Target, a YcfA family protein from Bacteria candidate phyla: MKLPPSAKNITARRLISALKRDGFHLTTGRRGVLLFRHPDGRKVEVHFHHSGQTFPPKTLKAMIEDAAWTIEDLKRLKLIP

Starting antibody Fv, with its heavy chain (HC) and light chain (LC) each numbered sequentially: VH: QVQLVQSGAEVKKPGSSVKVSCKASGGTLRKSVISWVRQAPGQGLEWMGWIVQELGLDNYAQKFQGRVIITADESSNTAYMELNSLKSEDTAVYYCAKQDNALPLSYDDDDDEEIIIWGQGTMVTVSS VL: DIVLTQTPLSLPVSLGDQASISCRSSQSLLESDGNSYLHWYLQKPGQSPKLLIYKASNRASGVPDRFSGSGSGTDFTLKISRVEAEDLGVYFCSQESGNGRLTFGAGTKLELK

Backbone model:
């Protein structure tokens, strides 16, 4: 998946909020790592230092792929315009 | 010095709800894990859940899932715990606790002291 | 969930005695950073709990050096070298797991003989 330039502005806070809106729930966490699971079997690890951080492009892409999100999902979840 | 001041004691009937407040002074709740813990008379401590307002996250003990709602209001620097469908076994002192550097927010720093500040507790009595 | 088993549940002492309280965890509390996230609290009558020891062996600010914690993984000990009247109350161990859940031991009541 090729991410639009606006995706680089996705913060940890916004990503976590989008995961919750898409039906993921926190199941496990450890120091700086949150594991979100969906009832349909999807899982996403979110690595962070603070809520306002953004992510390197490779890391962001991996999380979006684990969430099985398309560009249209990113728009629906208000992660990109 | 950070202080947590909780709302006053309450007497409730079975089947009703209670909402306990926890106001912080001398520091912000936003960047902390705010936990709610209860203690029935003569019993040990029982964790109910937490909120991390900075991340927009909450987490609940399985026993309370569906009955407890933990929220926070940044503008008033106040956290809340609402417990629904009260039963007599819910009679307890309810504490809020502010934890800095607690999981999942803990950052790797070997010198960080575990800092936890407890509120004074709120007695909730559930009787018919 | 992780279970913490404290022994003894009641510990009668005379002032000046040494006291020792055990906490055993059903799972290892050792994290990849080398710390065991096991904490000790004292709750005096009519008061909220107060932190004594964090991460198994570190004294919290203002805690006298007669308190010491030891252990790693699953077996932990709190020792008081010389019990003073202000030390009486209920001692709890607690654990902080990777999802931020807190689990507490049942408590050990330190009381005068």
């Amino acid at each position: 998946m090729k991410l639009p330039p606006s995706a680089k502005n996705i913060t940890a806070r916004r990503l976590i909020s989008a995961l919750k809106r898409d039906g993921f729930h926190l199941t496990t966490g450890r120091r700086g790592v949150l594991l979100f699971r969906h009832p349909d079997g999807r899982k996403v690890e979110v690595h962070f230092h603070h809520s306002g951080q953004t992510f390197p492009p490779k890391t962001l892409k991996a999380m979006i792929e684990d969430a099985a999100w398309t560009i249209e999902d990113l728009k629906r979840l208000k992660l990109i315009p | 010095q950070v202080q947590l001041v909780q709302s006053g004691a309450e007497v409730k009937k079975p089947g009703s709800s209670v909402k306990v407040s926890c106001k912080a002074s001398g520091g912000t709740l936003r960047k902390s894990v705010i936990s709610w813990v209860r203690q029935a008379p003569g019993q040990g401590l029982e964790w109910m859940g937490w909120i991390v307002q900075e991340l927009g996250l909450d987490n609940y003990a399985q026993k309370f899932q569906g009955r407890v709602i933990i929220t926070a209001d940044e503008s008033s620097n106040t956290a809340y715990m609402e417990l629904n469908s009260l039963k007599s076994e819910d009679t307890a002192v309810y504490y809020c606790a502010k934890q800095d550097n607690a999981l999942p927010l803990s950052y790797d720093d070997d010198d960080d002291e575990e800092i936890i500040i407890w509120g004074q507790g709120t007695m909730v009595t559930v009787s018919s | 969930d992780i279970v913490l088993t404290q022994t003894p549940l009641s510990l009668p002492v005379s002032l000046g005695d040494q006291a020792s309280i055990s906490c055993r965890s059903s799972q290892s509390l050792l994290e990849s950073d080398g710390n065991s996230y096991l904490h000790w609290y004292l709750q005096k009558p009519g008061q909220s709990p107060k932190l004594l020891i964090y991460k198994a062996s570190n004294r919290a600010s203002g805690v006298p050096d007669r308190f010491s914690g030891s252990g790693s993984g699953t077996d932990f000990t709190l020792k008081i070298s010389r019990v003073e009247a202000e030390d009486l109350g209920v001692y709890f161990c607690s654990q902080e797991s990777g999802n931020g859940r807190l689990t507490f031991g049942a408590g050990t009541k330190l009381e005068l003989k």

All structures and binding effects described here were computed, not measured in a laboratory.

## Variant 1: CDR-L3

Predicted binding after mutating S to T at LC position 97 and L to S at LC position 102 was tentatively reduced. The first mutation added a methyl group, and the second made a hydrophobic side chain small and polar. Neither this variant nor the start had a reliable placement on the target, so no contact could explain the drop.

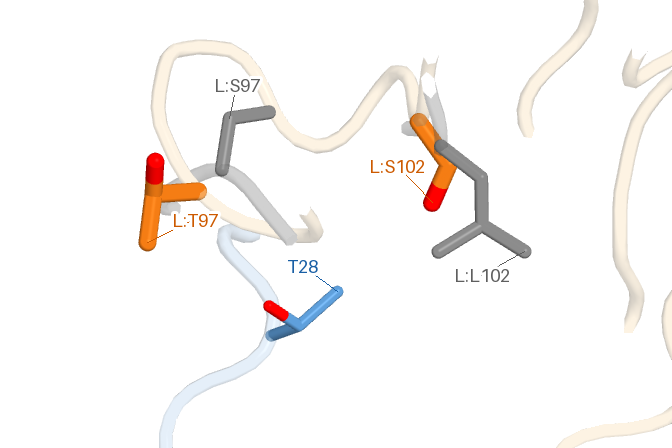
LC S97T and L102S near target T28, with the old binder overlaid on the new pose, old side chains in gray, new ones in orange and target residues in blue. These views use one predicted model apiece and draw its polar contacts as dashes; the description keeps to bonds found in a majority of the models.

## Variant 2: CDR-H2 and CDR-L1

The variant with L to M at HC position 57 and Y to L at LC position 37 seemed, in the model, to bind less strongly than the start. It gave up a branched side chain for a flexible one and lost an aromatic ring, but its docking was too uncertain to show which mattered.

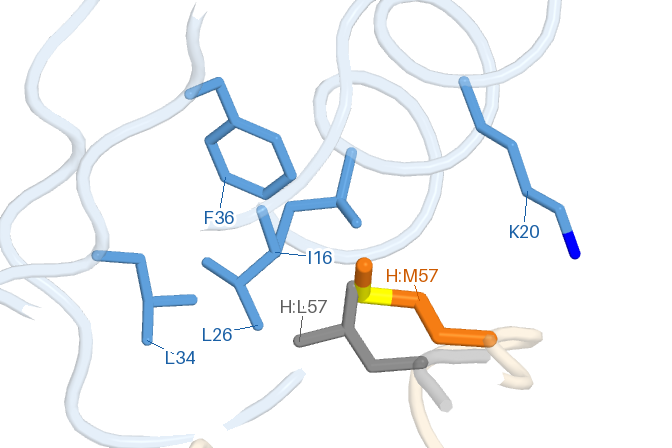
HC L57M with target I16, K20, L26, L34 and F36.

## Variant 3: CDR-H3 and CDR-L3

Mutating Y to D at HC position 107 and G to A at LC position 98 would probably compromise binding, the model suggested. Aspartate added charge to an already acidic loop, while alanine restricted the backbone. No dependable pose emerged to explain the result.

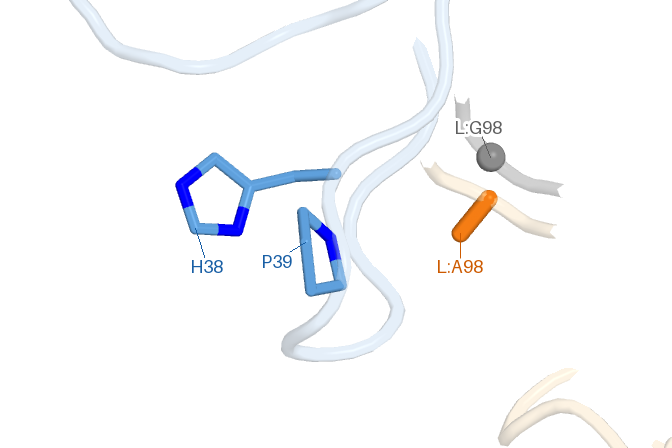
LC G98A near target H38 and P39, with the old binder overlaid on the new pose.

## Variant 4: CDR-H2

In terms of predicted binding, E to D at HC position 54 was neither a gain nor a loss. It did, however, yield a defined pose where the start had none. The shorter acid formed a salt bridge and a backbone hydrogen bond with target R13, on a helix, and a hydrogen bond with target S51, in a loop. These favorable contacts brought no overall advantage, so the start remained the best design so far.

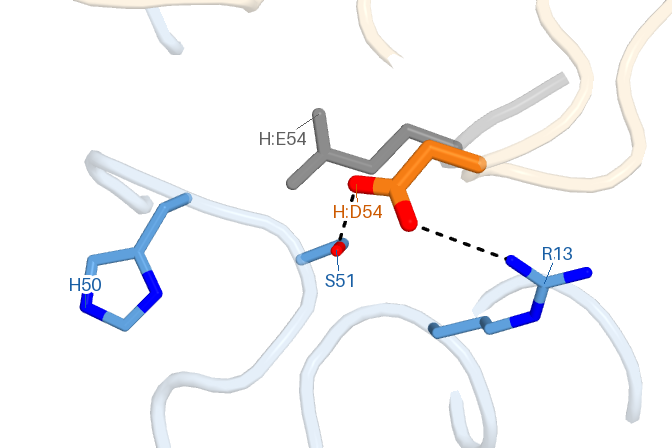
HC E54D with target R13, H50 and S51.

## Variant 5: CDR-L3

Per the prediction, G to A at LC position 98, on its own, appeared to compromise binding. The loop may have needed glycine's flexibility in this background, though without a trustworthy pose that was only a guess.

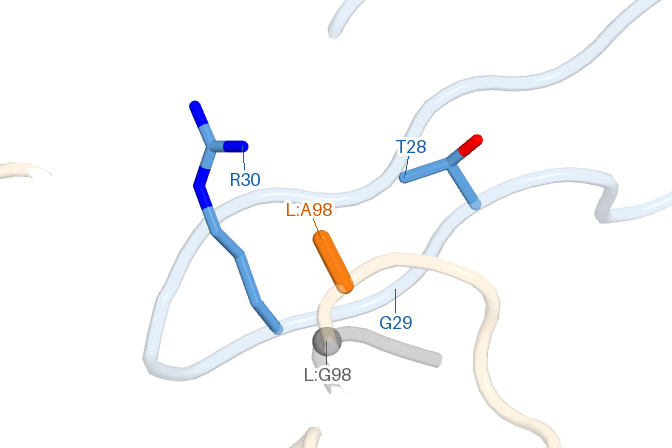
LC G98A with target T28, G29 and R30.

## Variant 6: CDR-H2 and CDR-L1

After W to F at HC position 50 and D to E at LC position 33, computed binding was tentatively unchanged. Both mutations were conservative, keeping an aromatic ring and a negative charge respectively. The binding mode stayed unresolved, and neither was kept.

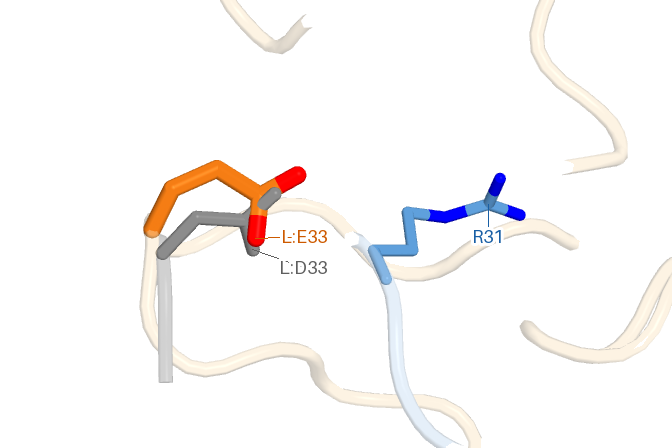
LC D33E with target R31.

## Variant 7: CDR-H2 and CDR-L1

The variant carrying L to A at HC position 55 and D to P at LC position 33 seemed to bind less strongly than the start in the prediction. Lost hydrophobic surface, lost charge or a stiffer backbone could each have been responsible, and there were no reliable contacts to decide among them.

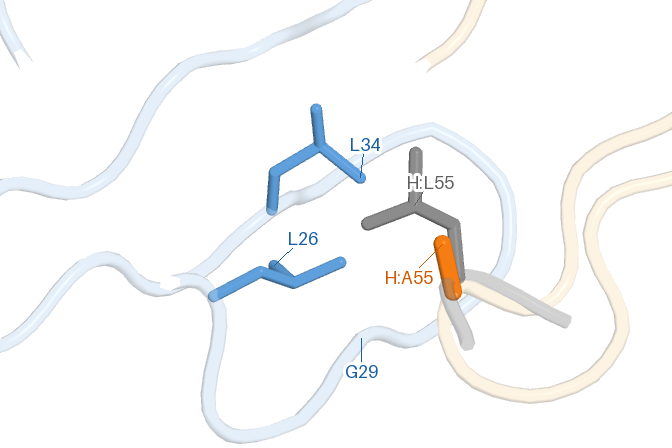
HC L55A near target L26, G29 and L34, with the old binder overlaid on the new pose.

## Variant 8: CDR-H2

With Q to L at HC position 53 and L to I at HC position 55, binding was expected to be about the same. The loop became more hydrophobic, but the antibody still found no settled position on the target, and both mutations were dropped.

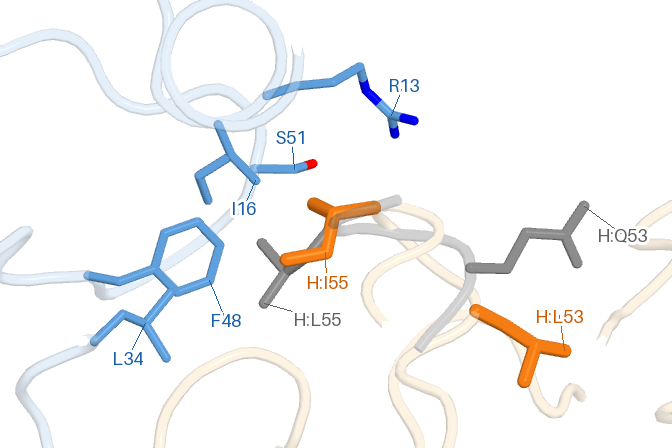
HC Q53L and L55I with target R13, I16, L34, F48 and S51.

## Variant 9: CDR-H3

For modelled binding, P to K at HC position 104 with D to G at HC position 108 was neither a step forward nor a step back. The pair made the loop less acidic and probably more flexible. Docking remained uncertain, and the starting sequence was retained.

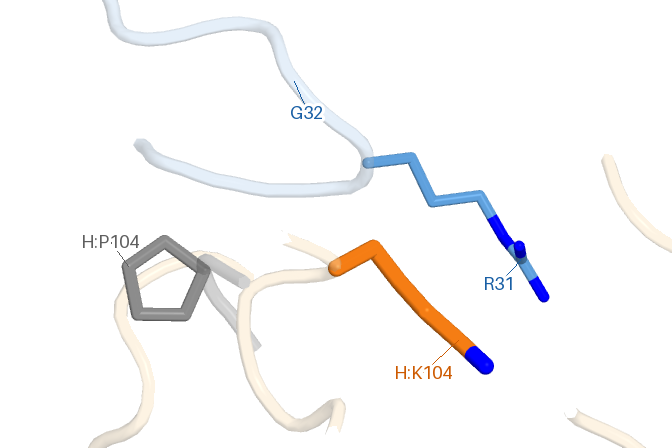
HC P104K near target R31 and G32, with the old binder overlaid on the new pose.

## Variant 10: CDR-H2 and CDR-H3

E to D at HC position 54, combined with P to V at HC position 104, appeared to boost predicted binding. The variant had a defined pose, in which HC D54 made a backbone hydrogen bond with target R13 and a hydrogen bond with target S51. HC V104 only grazed target L26, G29, R30 and L34.

Because D54 alone had been neutral, valine evidently contributed, perhaps by freeing the loop from proline's constraint. It was never tested alone, however. Both mutations were carried forward in the new best design so far.

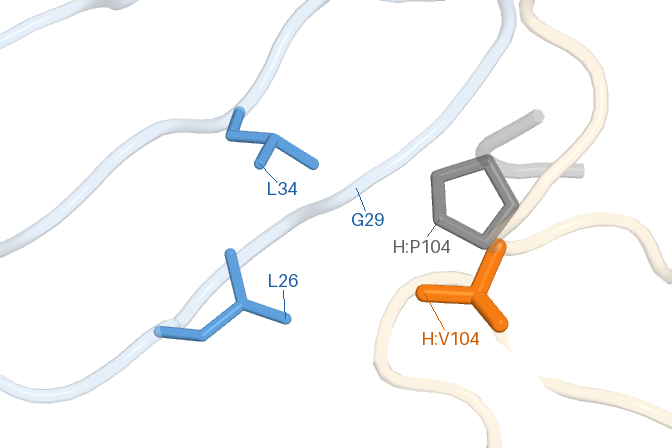
HC P104V with target L26, G29 and L34.

## Variant 11: CDR-H2 and CDR-L1

Predicted binding after D to P at HC position 54 and Y to D at LC position 37 was sharply reduced. The pose dissolved, and with it the hydrogen bonds from HC D54 to target R13 and S51. Proline has neither a carboxylate nor a backbone NH, which plausibly made it a poor substitute. LC Y37 had made no consistent contact, but removing its ring could also have contributed.

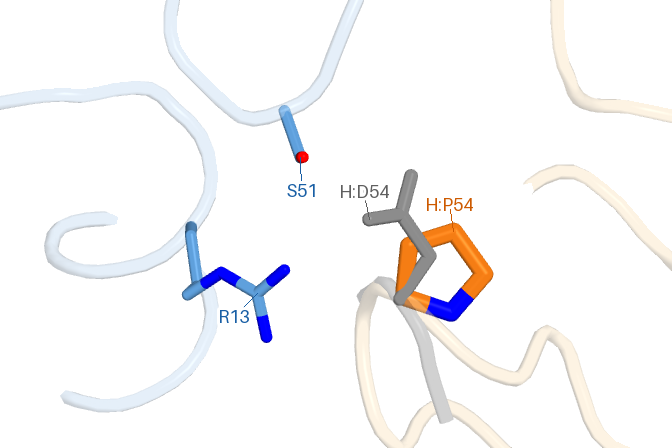
HC D54P with target R13 and S51.

## Variant 12: CDR-H3

The variant with A to S at HC position 102 seemed, by prediction, to bind less strongly than the best design so far. Neither residue touched the target steadily, so the effect was probably indirect. HC L57 gained packing on target L34, and HC L103 gained a backbone-to-backbone hydrogen bond with target R31. Meanwhile, HC S106 stopped packing on R31, and LC G98 lost its backbone pairing with target G29. The losses apparently outweighed the gains.

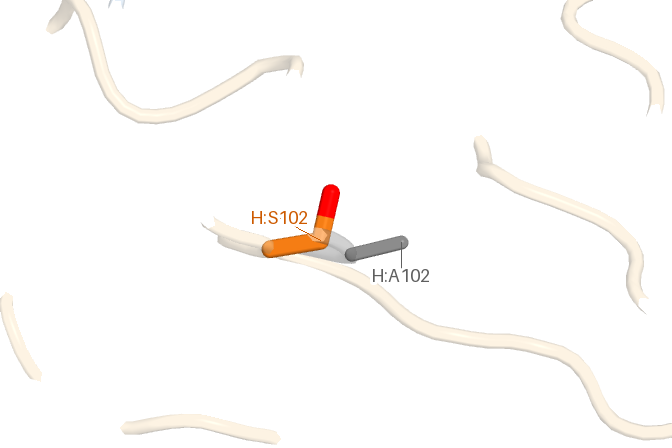
HC A102S, with no target residue near enough to draw.

## Variant 13: CDR-H3 and CDR-L1

Mutating L to M at HC position 103 and D to T at LC position 33 would probably weaken binding, according to the model. HC L103 had rested against target R30, and LC D33 had brushed target R31. The variant no longer docked reliably. Either the loss of leucine's branched shape or the removal of an acid near these arginines might have been the cause.

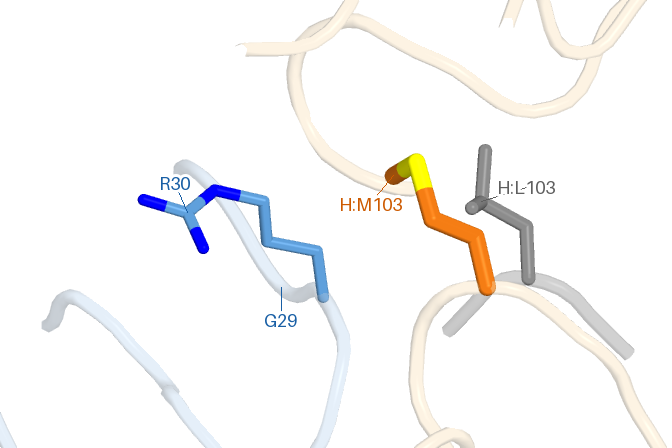
HC L103M with target G29 and R30.

## Variant 14: CDR-H3

In terms of computed binding, S to T at HC position 106 was level with the best design so far. Threonine preserved the backbone-to-backbone hydrogen bond with target R31 but lost serine's packing against it. This suggested that the main chain mattered more here than the side chain. Serine stayed.

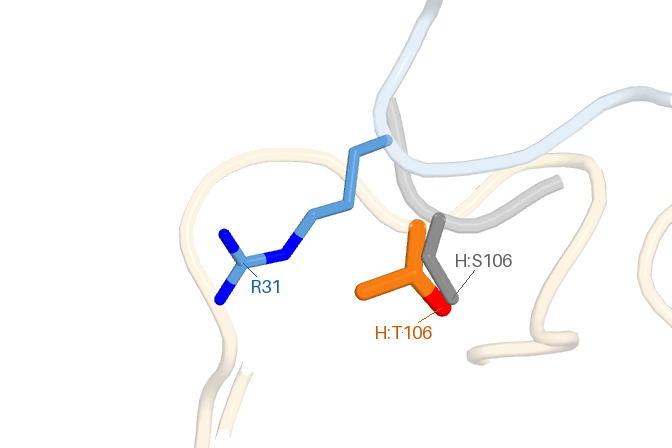
HC S106T with target R31.

## Variant 15: CDR-H3

In the prediction, L to P at HC position 105 appeared to strengthen binding. Leucine had made no lasting contact, whereas proline packed against R31, G32, F48 and H49 in the target's loops.

The pose also shifted. HC L103 moved off target R30 onto L26 and G29, and formed a backbone-to-backbone hydrogen bond with target G32. HC S106 gave up its packing and hydrogen bond with target R31. Proline's compact ring probably fitted these loops while holding CDR-H3 in a favorable shape. This became the best design so far.

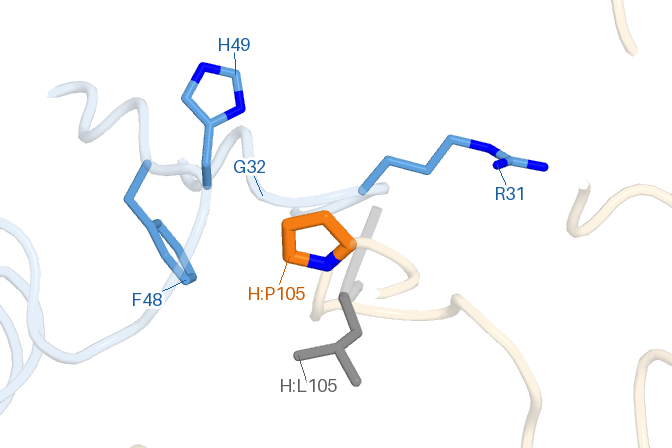
HC L105P with target R31, G32, F48 and H49, with the old binder overlaid on the new pose.

## Variant 16: CDR-L3

After G to A at LC position 98 and G to L at LC position 100, predicted binding was tentatively improved. LC A98 kept glycine's backbone pairing with target G29 and added packing on T28, in the same strand. LC L100 made glancing contact with target R30, where glycine had made no steady contact.

Alanine at 98 had been unfavorable in the starting background. Its methyl group may have become useful only once the loop lay against this strand, or LC L100 may have supplied the benefit. Both mutations were kept.

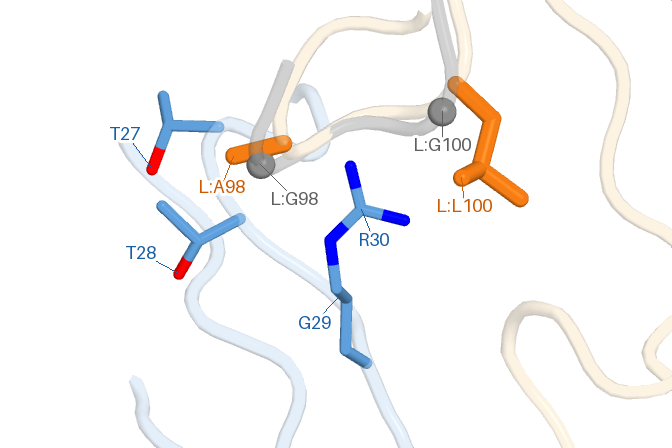
LC G98A and G100L with target T27, T28, G29 and R30.

## Variant 17: CDR-H3 and CDR-L3

The variant with A to S at HC position 102 and L to S at LC position 102 seemed to bind more strongly than the best design so far in the model. HC position 102 made a backbone-to-backbone hydrogen bond with target R31 both before and after, and LC position 102 had no stable contact in either case. The contacts therefore did not explain the gain.

Each mutation had appeared in an earlier variant that fared worse, so their value probably depended on the surrounding sequence and pose. Both were carried forward.

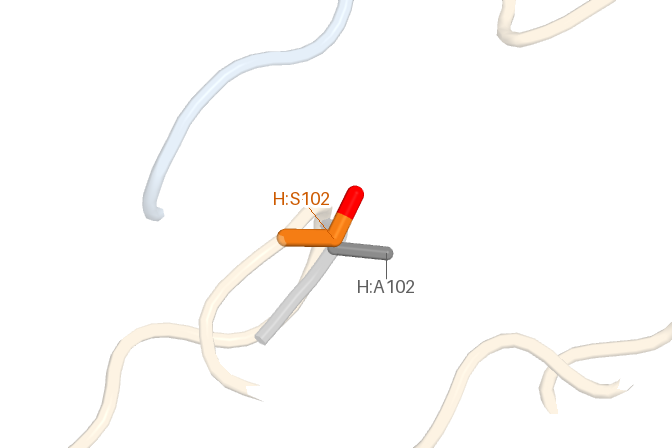
HC A102S, with no target residue within drawing range.

## Variant 18: CDR-H3

For predicted binding, D to N at HC position 100 with I to T at HC position 115 was a step backward. Neither position engaged the target steadily, before or after, yet contacts changed elsewhere. LC L100 gained packing on target L26, T28 and G29, but HC L103 left L26. Target R30 lost both its salt bridge with LC E96 and its backbone hydrogen bond with LC S97. One or both of the original residues may have supported the loop arrangement that held R30, and they were retained.

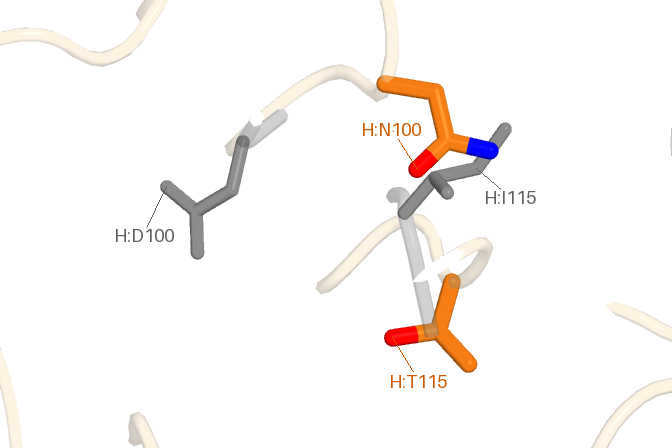
HC D100N and I115T, with the old binder overlaid on the new pose and no target residue near enough to draw.

## What the target favored

Variant 17 was the best overall, with a confidently modelled interface and far better predicted binding than the start. It carried HC E54D, A102S, P104V and L105P, and LC G98A, G100L and L102S.

Final sequence: VH: QVQLVQSGAEVKKPGSSVKVSCKASGGTLRKSVISWVRQAPGQGLEWMGWIVQDLGLDNYAQKFQGRVIITADESSNTAYMELNSLKSEDTAVYYCAKQDNSLVPSYDDDDDEEIIIWGQGTMVTVSS VL: DIVLTQTPLSLPVSLGDQASISCRSSQSLLESDGNSYLHWYLQKPGQSPKLLIYKASNRASGVPDRFSGSGSGTDFTLKISRVEAEDLGVYFCSQESANLRSTFGAGTKLELK

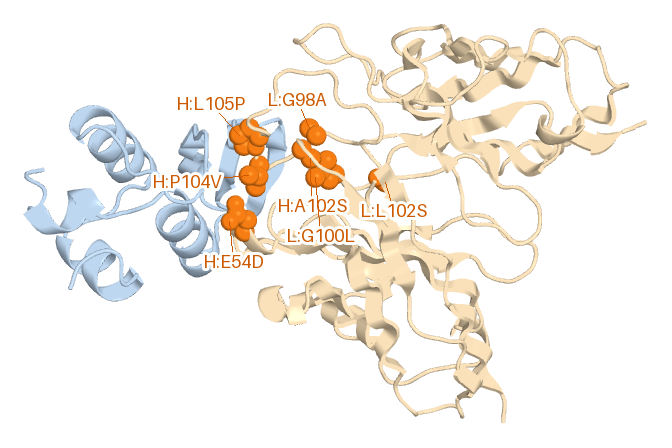
The final complex, with the target in pale blue, the binder in pale orange and side chains that differ from the start as orange spheres.

The predictions favored a binder that gripped the target from L26 to G32, using both main chain and side chains. LC A98 paired with the backbone of target G29, HC S102 with R31, and HC L103 with G32. Target R30 suited acidic and aromatic partners, forming salt bridges with LC E31 and E96 and packing against LC Y37. Target R31 took a hydrogen bond from polar HC N101.

Nonpolar side chains covered the neighboring surface. HC W50 and L103 lay on target L26, HC L57 on I16 and F36, and HC L55 on F48, while a compact proline at HC 105 fitted against R31, G32, F48 and H49. At the target helix, a short acid at HC 54 linked R13 with S51, although nearby HC R30 left a potentially repulsive charge beside R13.

The predictions argued for caution in replacing HC D54, HC L103 or LC Y37, and in altering the CDR-H3 flanks at HC 100 and 115, though all of this evidence came from paired mutations. Above all, they favored a short acid at HC 54, proline at HC 105 and an undisturbed network around target R30.